Target, a surface antigen BspA-like protein from Brachyspira (possibly one domain of it): MFKGYIGYGYYTITFKFPENVIRVIEGNAFSLYSKFLKEITIPDSVISIDNYAFQKSDSIEKVIFKETSKIEHIGDLAFSYSKIKEVLIPASVKSMGGSVFGSSSSLTTVTYLGTKPDAIQHGGDVFPATAKILILPNVENPQLSEWQNFLGGNFIEVKQK
Binder, a 63-residue minibinder, as it stands at the outset: QNKKRERVIEVKFKEGYTITLEISENYDEDTDKTTYIIDASASKPTVSASSFARAFRIAKKAL

Computed backbone of the complex, before any changes:
């Protein structure tokens, strides 16, 4: 056998928090967990992800919020320097810091479950320049002119699905 | 796949609670990659994310 060792990506880790135990993911709690941590699911009990919570955990490819998520705040640079390719932002979010996905240059596609482009208070541009596609499942006939600068972004395609 | 190997690590904290990590290992022969799924639980209703991060670091050393 052989390859239970770490190597050039020979193993990866999915970490699952328990439901209903954590309300806040505090600052830097998971910063610099760059090797091998690929996927994190955020439990519904989490209301806030604080500044830098997952900063430079640069193996992360997925951060998953459930449709039932109650998250209200995502802090400055919380998912910066990641490999996240797409993200779904729940309708419950009320505020976001600056550069939440800063330098997460694999991010191309953002899905937002809310219905209004100004519902989230934000402290700066949330997304990297690579974020080009915005998906709005709950908005009928979404118009680029209304949504292109969502959370300080520069989306070139806005669609319902 | 995940059914091949399972381990349980219990991390006991001075405050009297335990974080339990259930670790499932799956090896994919086609890609020569191993995936670990770490399913965390706690013995009390509210625990900090930093405590889970510390427990994760302990589990990672055992891999």
């Amino acid at each position: 056998m052989f390859k239970g060792y770490i190597g050039y990506g020979y193993y990866t880790i999915t970490f699952k928090f328990p439901e209903n135990v954590i309300r806040v993911i505090e600052g830097n709690a998971f910063s610099l967990y760059s090797k091998f941590l690929k996927e994190i699911t955020i439990p519904d009990s989490v209301i806030s992800i604080d500044n830098y919570a997952f900063q430079k955990s640069d193996s992360i490819e997925k951060v998953i919020f459930k449709e039932t998520s109650k998250i209200e705040h995502i802090g400055d640079l919380a998912f910066s320097y990641s490999k996240i390719k797409e993200v779904l932002i729940p309708a419950s979010v009320k505020s976001m810091g600056g550069s939440v996905f800063g330098s997460s240059s694999s991010l191309t596609t953002v899905t937002y479950l809310g219905t209004k482009p100004d519902a989230i208070q934000h402290g700066g541009d949330v997304f990297p320049a690579t974020a080009k596609i915005l998906i709005l499942p709950n908005v009928e006939n979404p118009q680029l002119s209304e949504w292109q600068n969502f959370l300080g972004g520069n989306f070139i395609e806005v669609k319902q699905k | 796949q995940n059914k091949k190997r399972e381990r349980v690590i219990e991390v006991k904290f001075k405050e009297g609670y335990t974080i339990t990590l259930e670790i499932s290992e799956n090896y994919d022969e086609d890609t020569d990659k191993t995936t670990y799924i770490i399913d965390a639980s706690a013995s009390k209703p509210t625990v900090s994310a930093s405590s889970f991060a510390r427990a994760f670091r302990i589990a990672k050393k055992a891999l």

The binder lies against one face of the target. That face includes a strand, T12 to K16, and the loops around it: Y10 and Y11, F17 to E26, and A29 to L37. Two parts of the binder do most of the touching. Its third strand runs beside the target's strand, with the backbones of T34, Y36, I38 and A40 hydrogen-bonded to it. Its first helix sets F52, A53 and F56 against greasy target residues such as F15, F17 and F30, while A49 and S50 meet the target's E26. Structures and binding outcomes alike are computed, not measured: the effect of each sequence change is inferred from how a structure prediction model judges the interface.

The first mutant carries K33→E/D39→E/P45→D/F52→V. In the baseline, K33 sits at the edge near the target's Y10, D39 comes close to the target's K16, and P45 grazes N20 and V21. F52, on the helix, lies against the target's F15, F17, P18, V21 and I22. Describe the predicted binding consequence.
Result: Improvement. E39 now forms a salt bridge with the target's K16, as opposite charges allow. V52 is smaller and gives up V21 but keeps the other four contacts. The edits came together, so the gain can't be assigned to any one of them. All four join the baseline.

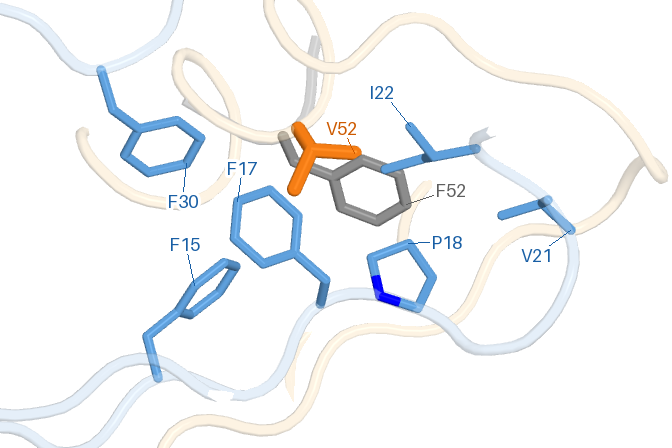
The F52→V edit, with the old side chain in gray, the new one in orange and the target's F15, F17, P18, V21, I22 and F30 in blue. The close-ups each come from a single predicted structure, whose polar contacts are dashed; the text follows the consensus of the predictions, so the two can differ.

The next mutant is T34→V/E39→Q/A40→V/R57→L. On the strand, T34 touches the target's Y11, E39 pairs with K16, and A40 lies against F15 and P18. On the helix, R57 rests on the target's Y33. Does predicted binding survive these edits intact?
Result: No, it weakens greatly. The model no longer settles on a trustworthy placement, so there are no new contacts to read, and nothing shows which edit does the harm. The baseline stays.

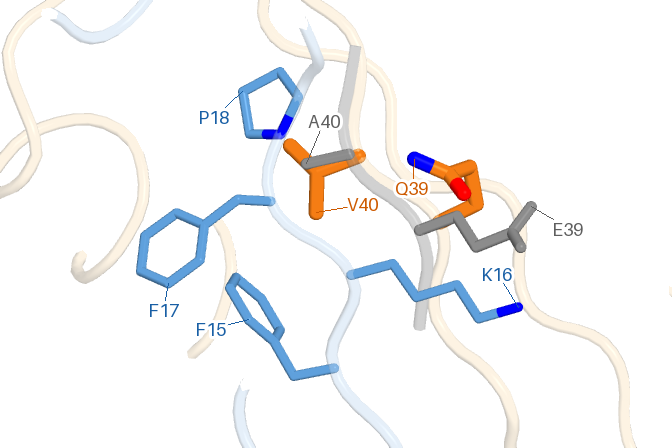
The A40→V and E39→Q edits, with the target's F15, K16, F17 and P18.

Now a single edit, K60→E, near the end of the helix. K60 touches the target's I13 and F36, and its side chain hydrogen-bonds to the backbone of K35. For a short report, what is the expected effect on binding?
Result: Expected to enhance binding. E60 keeps I13, loses F36 and hydrogen-bonds to the target's S34 instead. A likely reason is charge: an acid should sit more comfortably than a lysine near the target's K35. With only one edit made, the predicted gain belongs to it, and E60 joins the baseline.

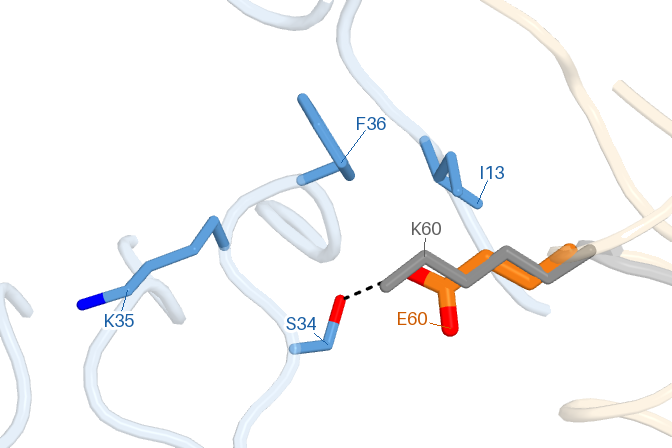
The K60→E edit, with the target's I13, S34, K35 and F36.

K3→H changes a residue on the binder's first strand that has no steady contact with the target. Would you be able to say whether it damages the interface?
Result: No, predicted binding likely holds at about the same level. H3 has no steady contact either, which fits a position away from the interface. The baseline keeps K3.

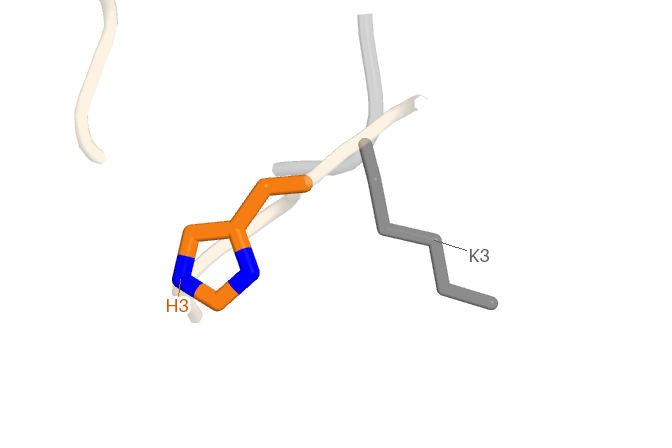
The K3→H edit, with no target residue close enough to be drawn.

The mutant I38→L/A40→F/A53→W/F56→V alters the middle of both contact surfaces. I38 touches the target's I13 and F15, and A40 touches F15 and P18. A53 lies against F30, and F56 reaches I13, F15, L32 and L37. Does this reduce how well the binder is predicted to hold the target?
Result: Yes, the predicted hold is much reduced, and no dependable pose remains. Size is a plausible cause, since two small alanines become large aromatics while F56 shrinks, but the four edits can't be separated. The baseline stays.

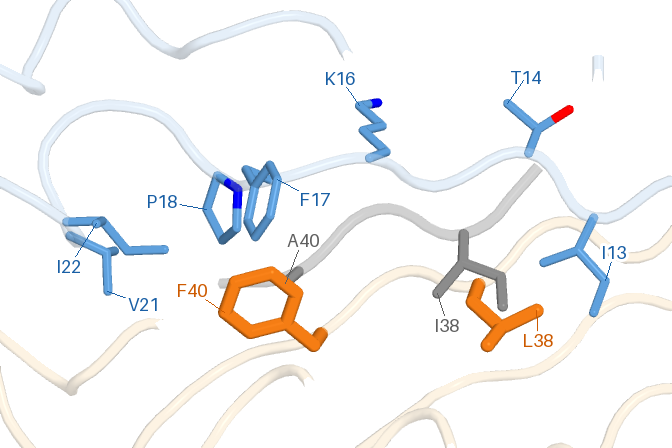
The A40→F and I38→L edits, with the target's I13, T14, K16, F17, P18, V21 and I22.

Next comes E33→Q/E39→F/K44→R/E60→Q. E33 and K44 only graze the target, at Y10 and V21. E39 holds its salt bridge with K16, and E60 touches I13 and bonds to S34. Is the mutant predicted to strengthen or weaken binding?
Result: Predicted to weaken it. F39 still touches K16 but can't pair with its charge. Q60 stays on I13 and finds new hydrogen bonds, to the target's Y33 and the backbone of K35, so extra bonds alone don't ensure a better prediction. Which edit costs most is unclear, and the baseline stays.

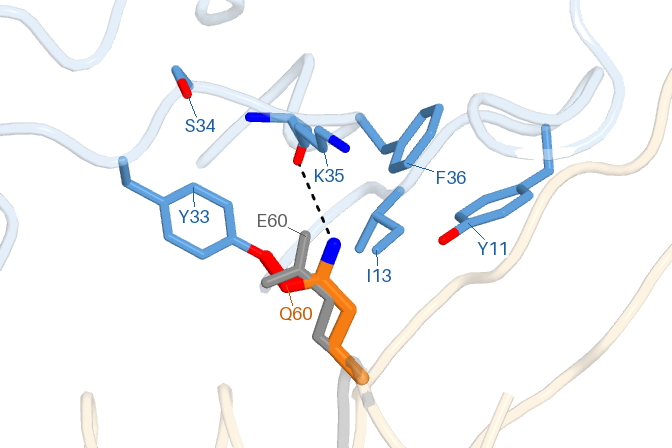
The E60→Q edit, with the target's Y11, I13, Y33, S34, K35 and F36.

V8→E/E33→K/E39→Y/E60→L follows. V8 has no steady contact with the target, E33 is marginal near Y10, and E39 and E60 make the contacts just described. Describe the predicted consequence.
Result: Decline. K33 now rests on the target's Y10, Y39 keeps K16 without the salt bridge, and L60 touches I13 and F36 but loses its bond to S34. The lost polar pairings may explain the drop, though V8→E could also contribute. The baseline stays.

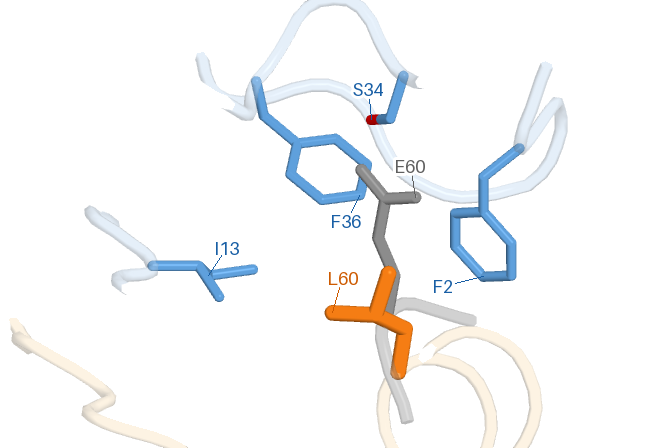
The E60→L edit, with the target's F2, I13, S34 and F36.

In L21→M/E33→N/A40→V/F56→W, L21 grazes the target's F15 from the second strand and E33 is again marginal. A40 touches F15 and P18, and F56 fills the space between I13, F15, L32 and L37. Does predicted binding survive intact?
Result: No, it weakens greatly. V40 keeps every contact A40 had, backbone bonds included. W56 gains the target's Y33 but loses L32 and L37, perhaps because the larger ring sits differently. That points towards position 56 without proving it. The baseline stays.

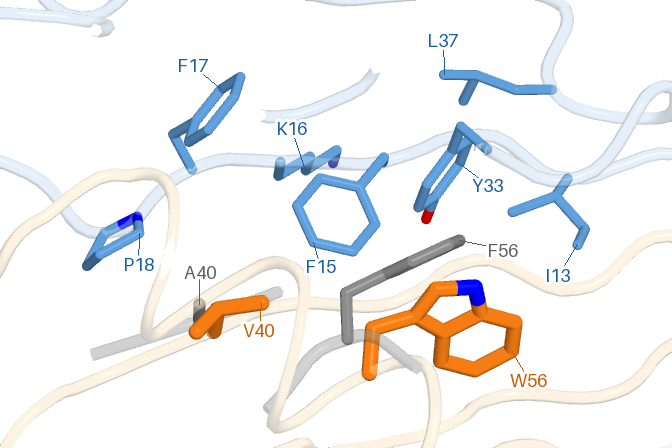
The F56→W and A40→V edits, with the target's I13, F15, K16, F17, P18, Y33 and L37.

The mutant D32→Y/E33→K/A49→V/F56→L changes two residues that are marginal near Y10 and two on the helix. A49 touches the target's I25, and its backbone bonds to E26. F56 makes its usual four contacts. What is the expected effect on binding, in brief?
Result: Expected to diminish binding. V49 gathers more greasy contacts, at I22, I25, A29 and F30, but its backbone bond to E26 goes, as do both of S50's bonds there. L56 keeps only F15 and adds Y33. A smaller, non-aromatic side chain probably fills that space less well. The baseline stays.

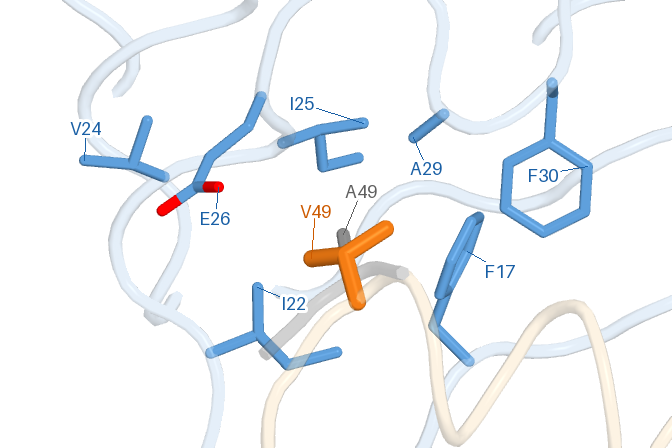
The A49→V edit, with the target's F17, I22, V24, I25, E26, A29 and F30.

D32→N/S50→K/F56→L/L63→R comes next. S50 bonds to the target's E26 through both backbone and side chain, and L63 touches Y11 and I13. Would you be able to say whether these edits damage the interface?
Result: Yes, predicted binding likely suffers. K50 keeps the backbone bond and lies along E26 and A29. L56 again loses I13, L32 and L37, and R63 leaves Y11 and I13. Lost greasy contact is the likely reason, shared between positions 56 and 63 in unknown proportion. The baseline stays.

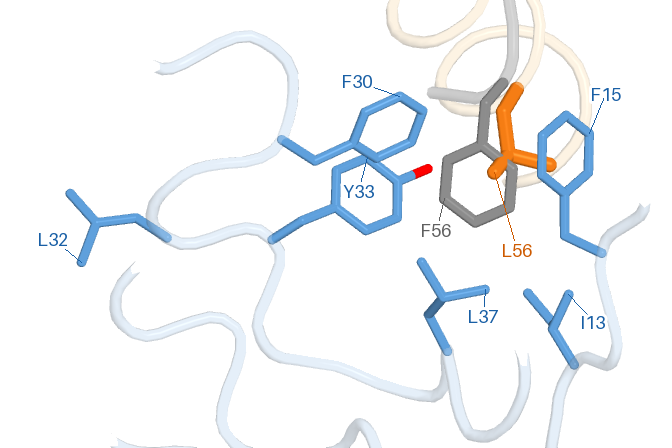
The F56→L edit, with the target's I13, F15, F30, L32, Y33 and L37.

T46→S/A49→Y/S50→L/V52→A rebuilds the start of the helix. T46 grazes the target's V21, A49 and S50 are anchored to E26, and V52 touches F15, F17, P18 and F30. Does this reduce the predicted hold on the target?
Result: Yes, by a large margin. Y49 and L50 move to the target's V21 and its neighbours, S50's bonds to E26 disappear, and V47 loses its backbone bonding with V21. A52 touches only I22 and I25. Bulky residues at 49 and 50 may force this shift, though V52→A is also involved. The baseline stays.

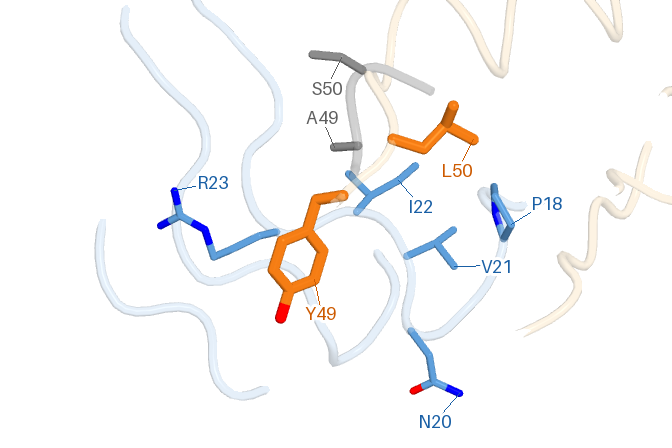
The A49→Y and S50→L edits, with the old binder laid onto the new pose and the target's P18, N20, V21, I22 and R23.

K4→Y/E33→K/D45→P/S50→K changes one residue without target contact, two marginal ones, and S50 with its bonds to E26. Is it predicted to strengthen or weaken binding?
Result: Neither; predicted binding stays about the same. P45 and K33 remain marginal. K50 gives up its side-chain bond to the target's E26 but keeps the backbone one and touches A29. That retained anchor may be why the swap is tolerated. The baseline stays.

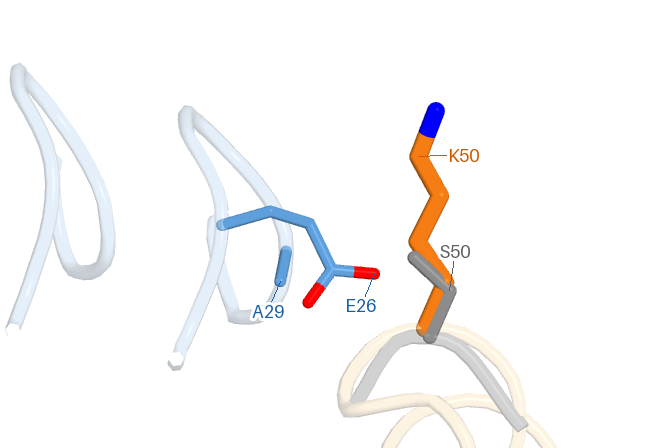
The S50→K edit, with the target's E26 and A29.

T34→V is tried alone. T34's backbone bonds to the target's Y10 and T12. Describe the predicted consequence.
Result: None. V34 keeps the backbone bonding to T12, loses that to Y10 and touches Y11. The backbone does the main work here, so a side chain of similar size is probably interchangeable. This edit alone is therefore unlikely to explain the earlier collapse of the mutant that contained it. The baseline keeps T34.

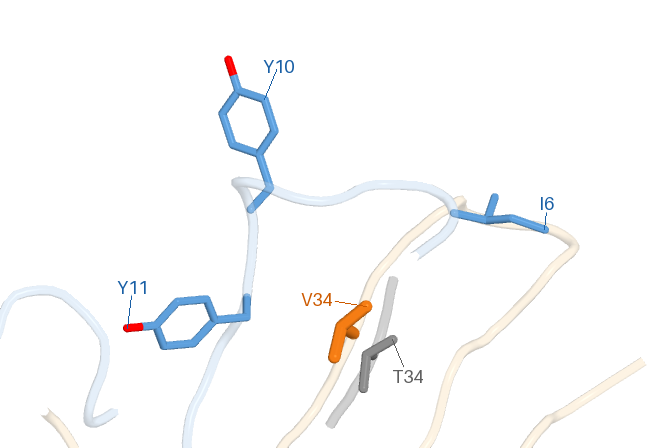
The T34→V edit, with the target's I6, Y10 and Y11.

In T35→S/I37→V/D45→P/S50→K, T35 hydrogen-bonds to the target's T12, I37 is marginal near T14 and K16, and D45 and S50 are as before. Does predicted binding survive intact?
Result: Yes, intact, at about the same level. S35 only grazes T12, V37 stays marginal, and K50 again holds E26 through its backbone while touching A29. These are mild changes in size at lightly used positions, which fits the result. The baseline stays.

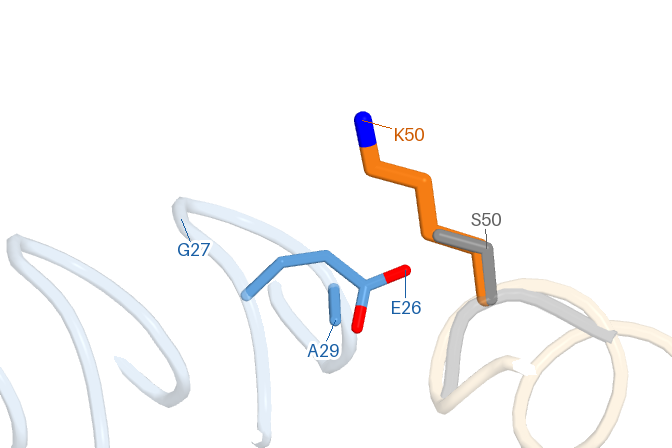
The S50→K edit, with the target's E26, G27 and A29.

T34→Q/I37→Y/I38→K/F56→V returns to the core of the site, where I38 touches the target's I13 and F15, and F56 touches I13, F15, L32 and L37. In short, what is the expected effect on binding?
Result: Expected to diminish binding, severely, with no reliable pose left. A charged lysine facing the greasy I13 and F15 is a plausible cause, but the smaller V56 and the other two edits may share the blame. The baseline stays.

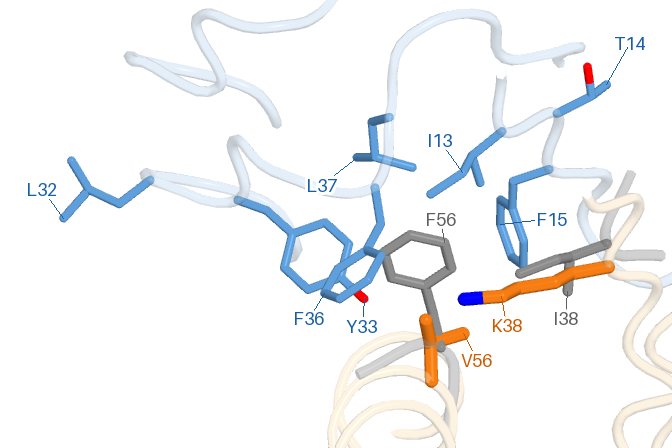
The I38→K and F56→V edits, with the target's I13, T14, F15, L32, Y33, F36 and L37.

E39→D shortens the acid paired with the target's K16. Would you be able to say whether that damages the interface?
Result: No, predicted binding likely holds at about the same level. D39 still touches K16, but the salt bridge is gone, probably because the side chain is shorter. The bridge seems to count for little here. The baseline keeps E39.

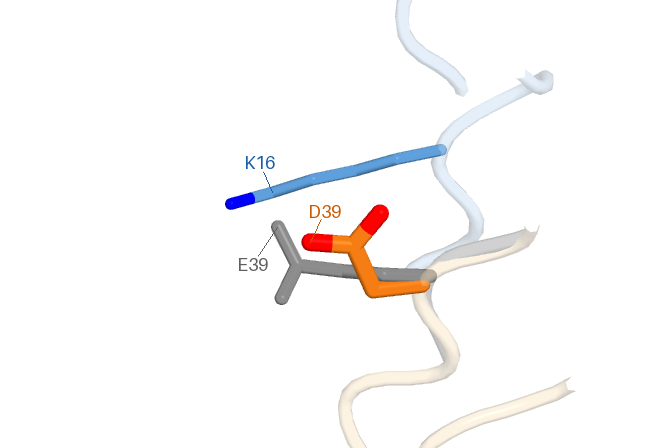
The E39→D edit, with the target's K16.

E39→M removes the charge altogether. Does it reduce the predicted hold on the target?
Result: No, the predicted hold is essentially unaffected. M39 is uncharged yet long enough to lie along K16, and that contact may be sufficient. The baseline stays.

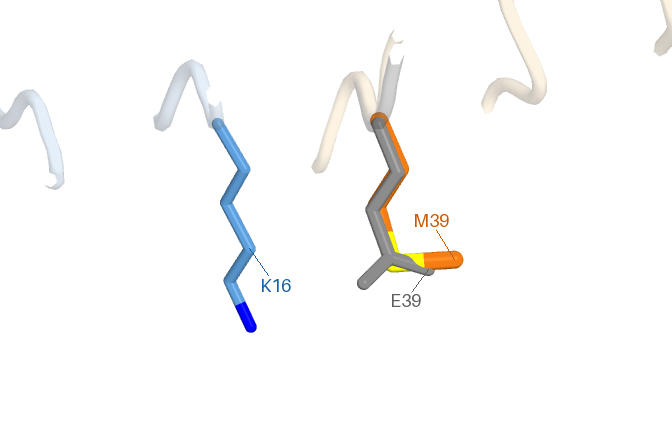
The E39→M edit, with the target's K16.

T34→W/D45→I/A53→H/F56→W puts larger side chains on both surfaces. T34 bonds through its backbone, D45 is marginal near N20 and V21, A53 touches F30, and F56 makes its four contacts. Is binding predicted to strengthen or weaken?
Result: Predicted to weaken it, by a wide margin, with the pose lost. Crowding by the bulkier residues is the likely reason, though no single one can be named. The baseline stays.

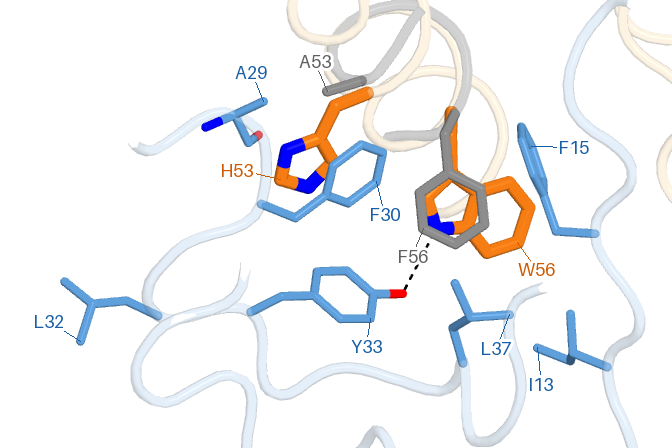
The F56→W and A53→H edits, with the target's I13, F15, A29, F30, L32, Y33 and L37.

L21→N/S24→N/S41→T/T46→E touches only the fringe. L21 grazes the target's F15, S41 grazes P18, T46 grazes V21, and S24 has no steady contact. Describe the predicted consequence.
Result: Improvement. The four new residues touch no more than the old ones did. Elsewhere, T34 now rests on the target's Y11 and A42 on V21, but these small shifts don't clearly explain the gain, and it can't be divided among the edits. All four are carried forward.

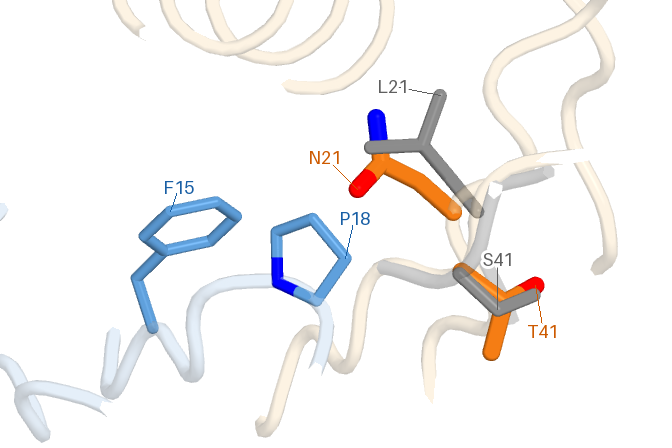
The L21→N and S41→T edits, with the target's F15 and P18.

That last mutant is the best design overall, predicted to be far better than the starting one: QNKKRERVIEVKFKEGYTITNEINENYDEDTDETTYIIEATASKDEVSASSVARAFRIAEKAL

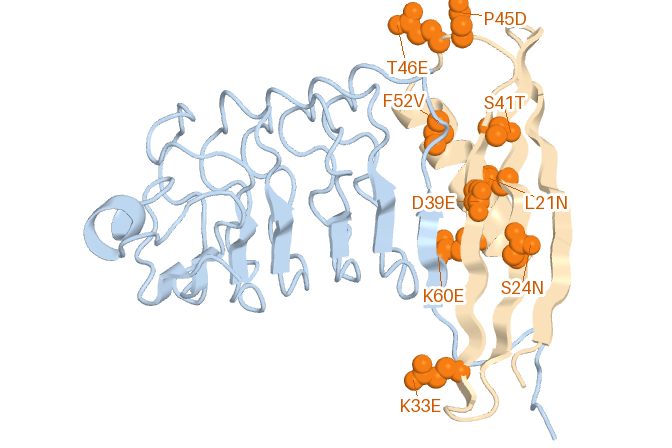
The whole final complex, with the target in pale blue, the binder in pale orange and the side chains that differ from the start as orange spheres.

What does this target want from a binder? The predictions favor a strand that pairs backbone to backbone with the target's T12 to K16, and a helix that covers the greasy patch beside it. On the strand, position 38 is best left as isoleucine against I13 and F15, and position 40 as alanine; every mutant altering either one fell far behind, though always with other edits present. Position 34 accepts threonine or valine. Position 39 needs contact with K16 more than it needs charge, since E, D and M score alike.

On the helix, F56 looks most worth protecting: every mutant with L, V or W there lost ground, again always in company. Small residues suit 49 and 53, and valine serves at 52. Position 50 tolerates serine or lysine, both of which keep the backbone bond to E26. The clearest single lesson is at 60, where glutamate beats lysine near S34 and K35. L63 is probably worth keeping for its contact with Y11 and I13. What to avoid is bulk in place of the small alanines, charge against the greasy centre, and any trimming of F56. Fringe positions such as 21, 24, 41 and 46 can still matter, even when the contacts don't show why.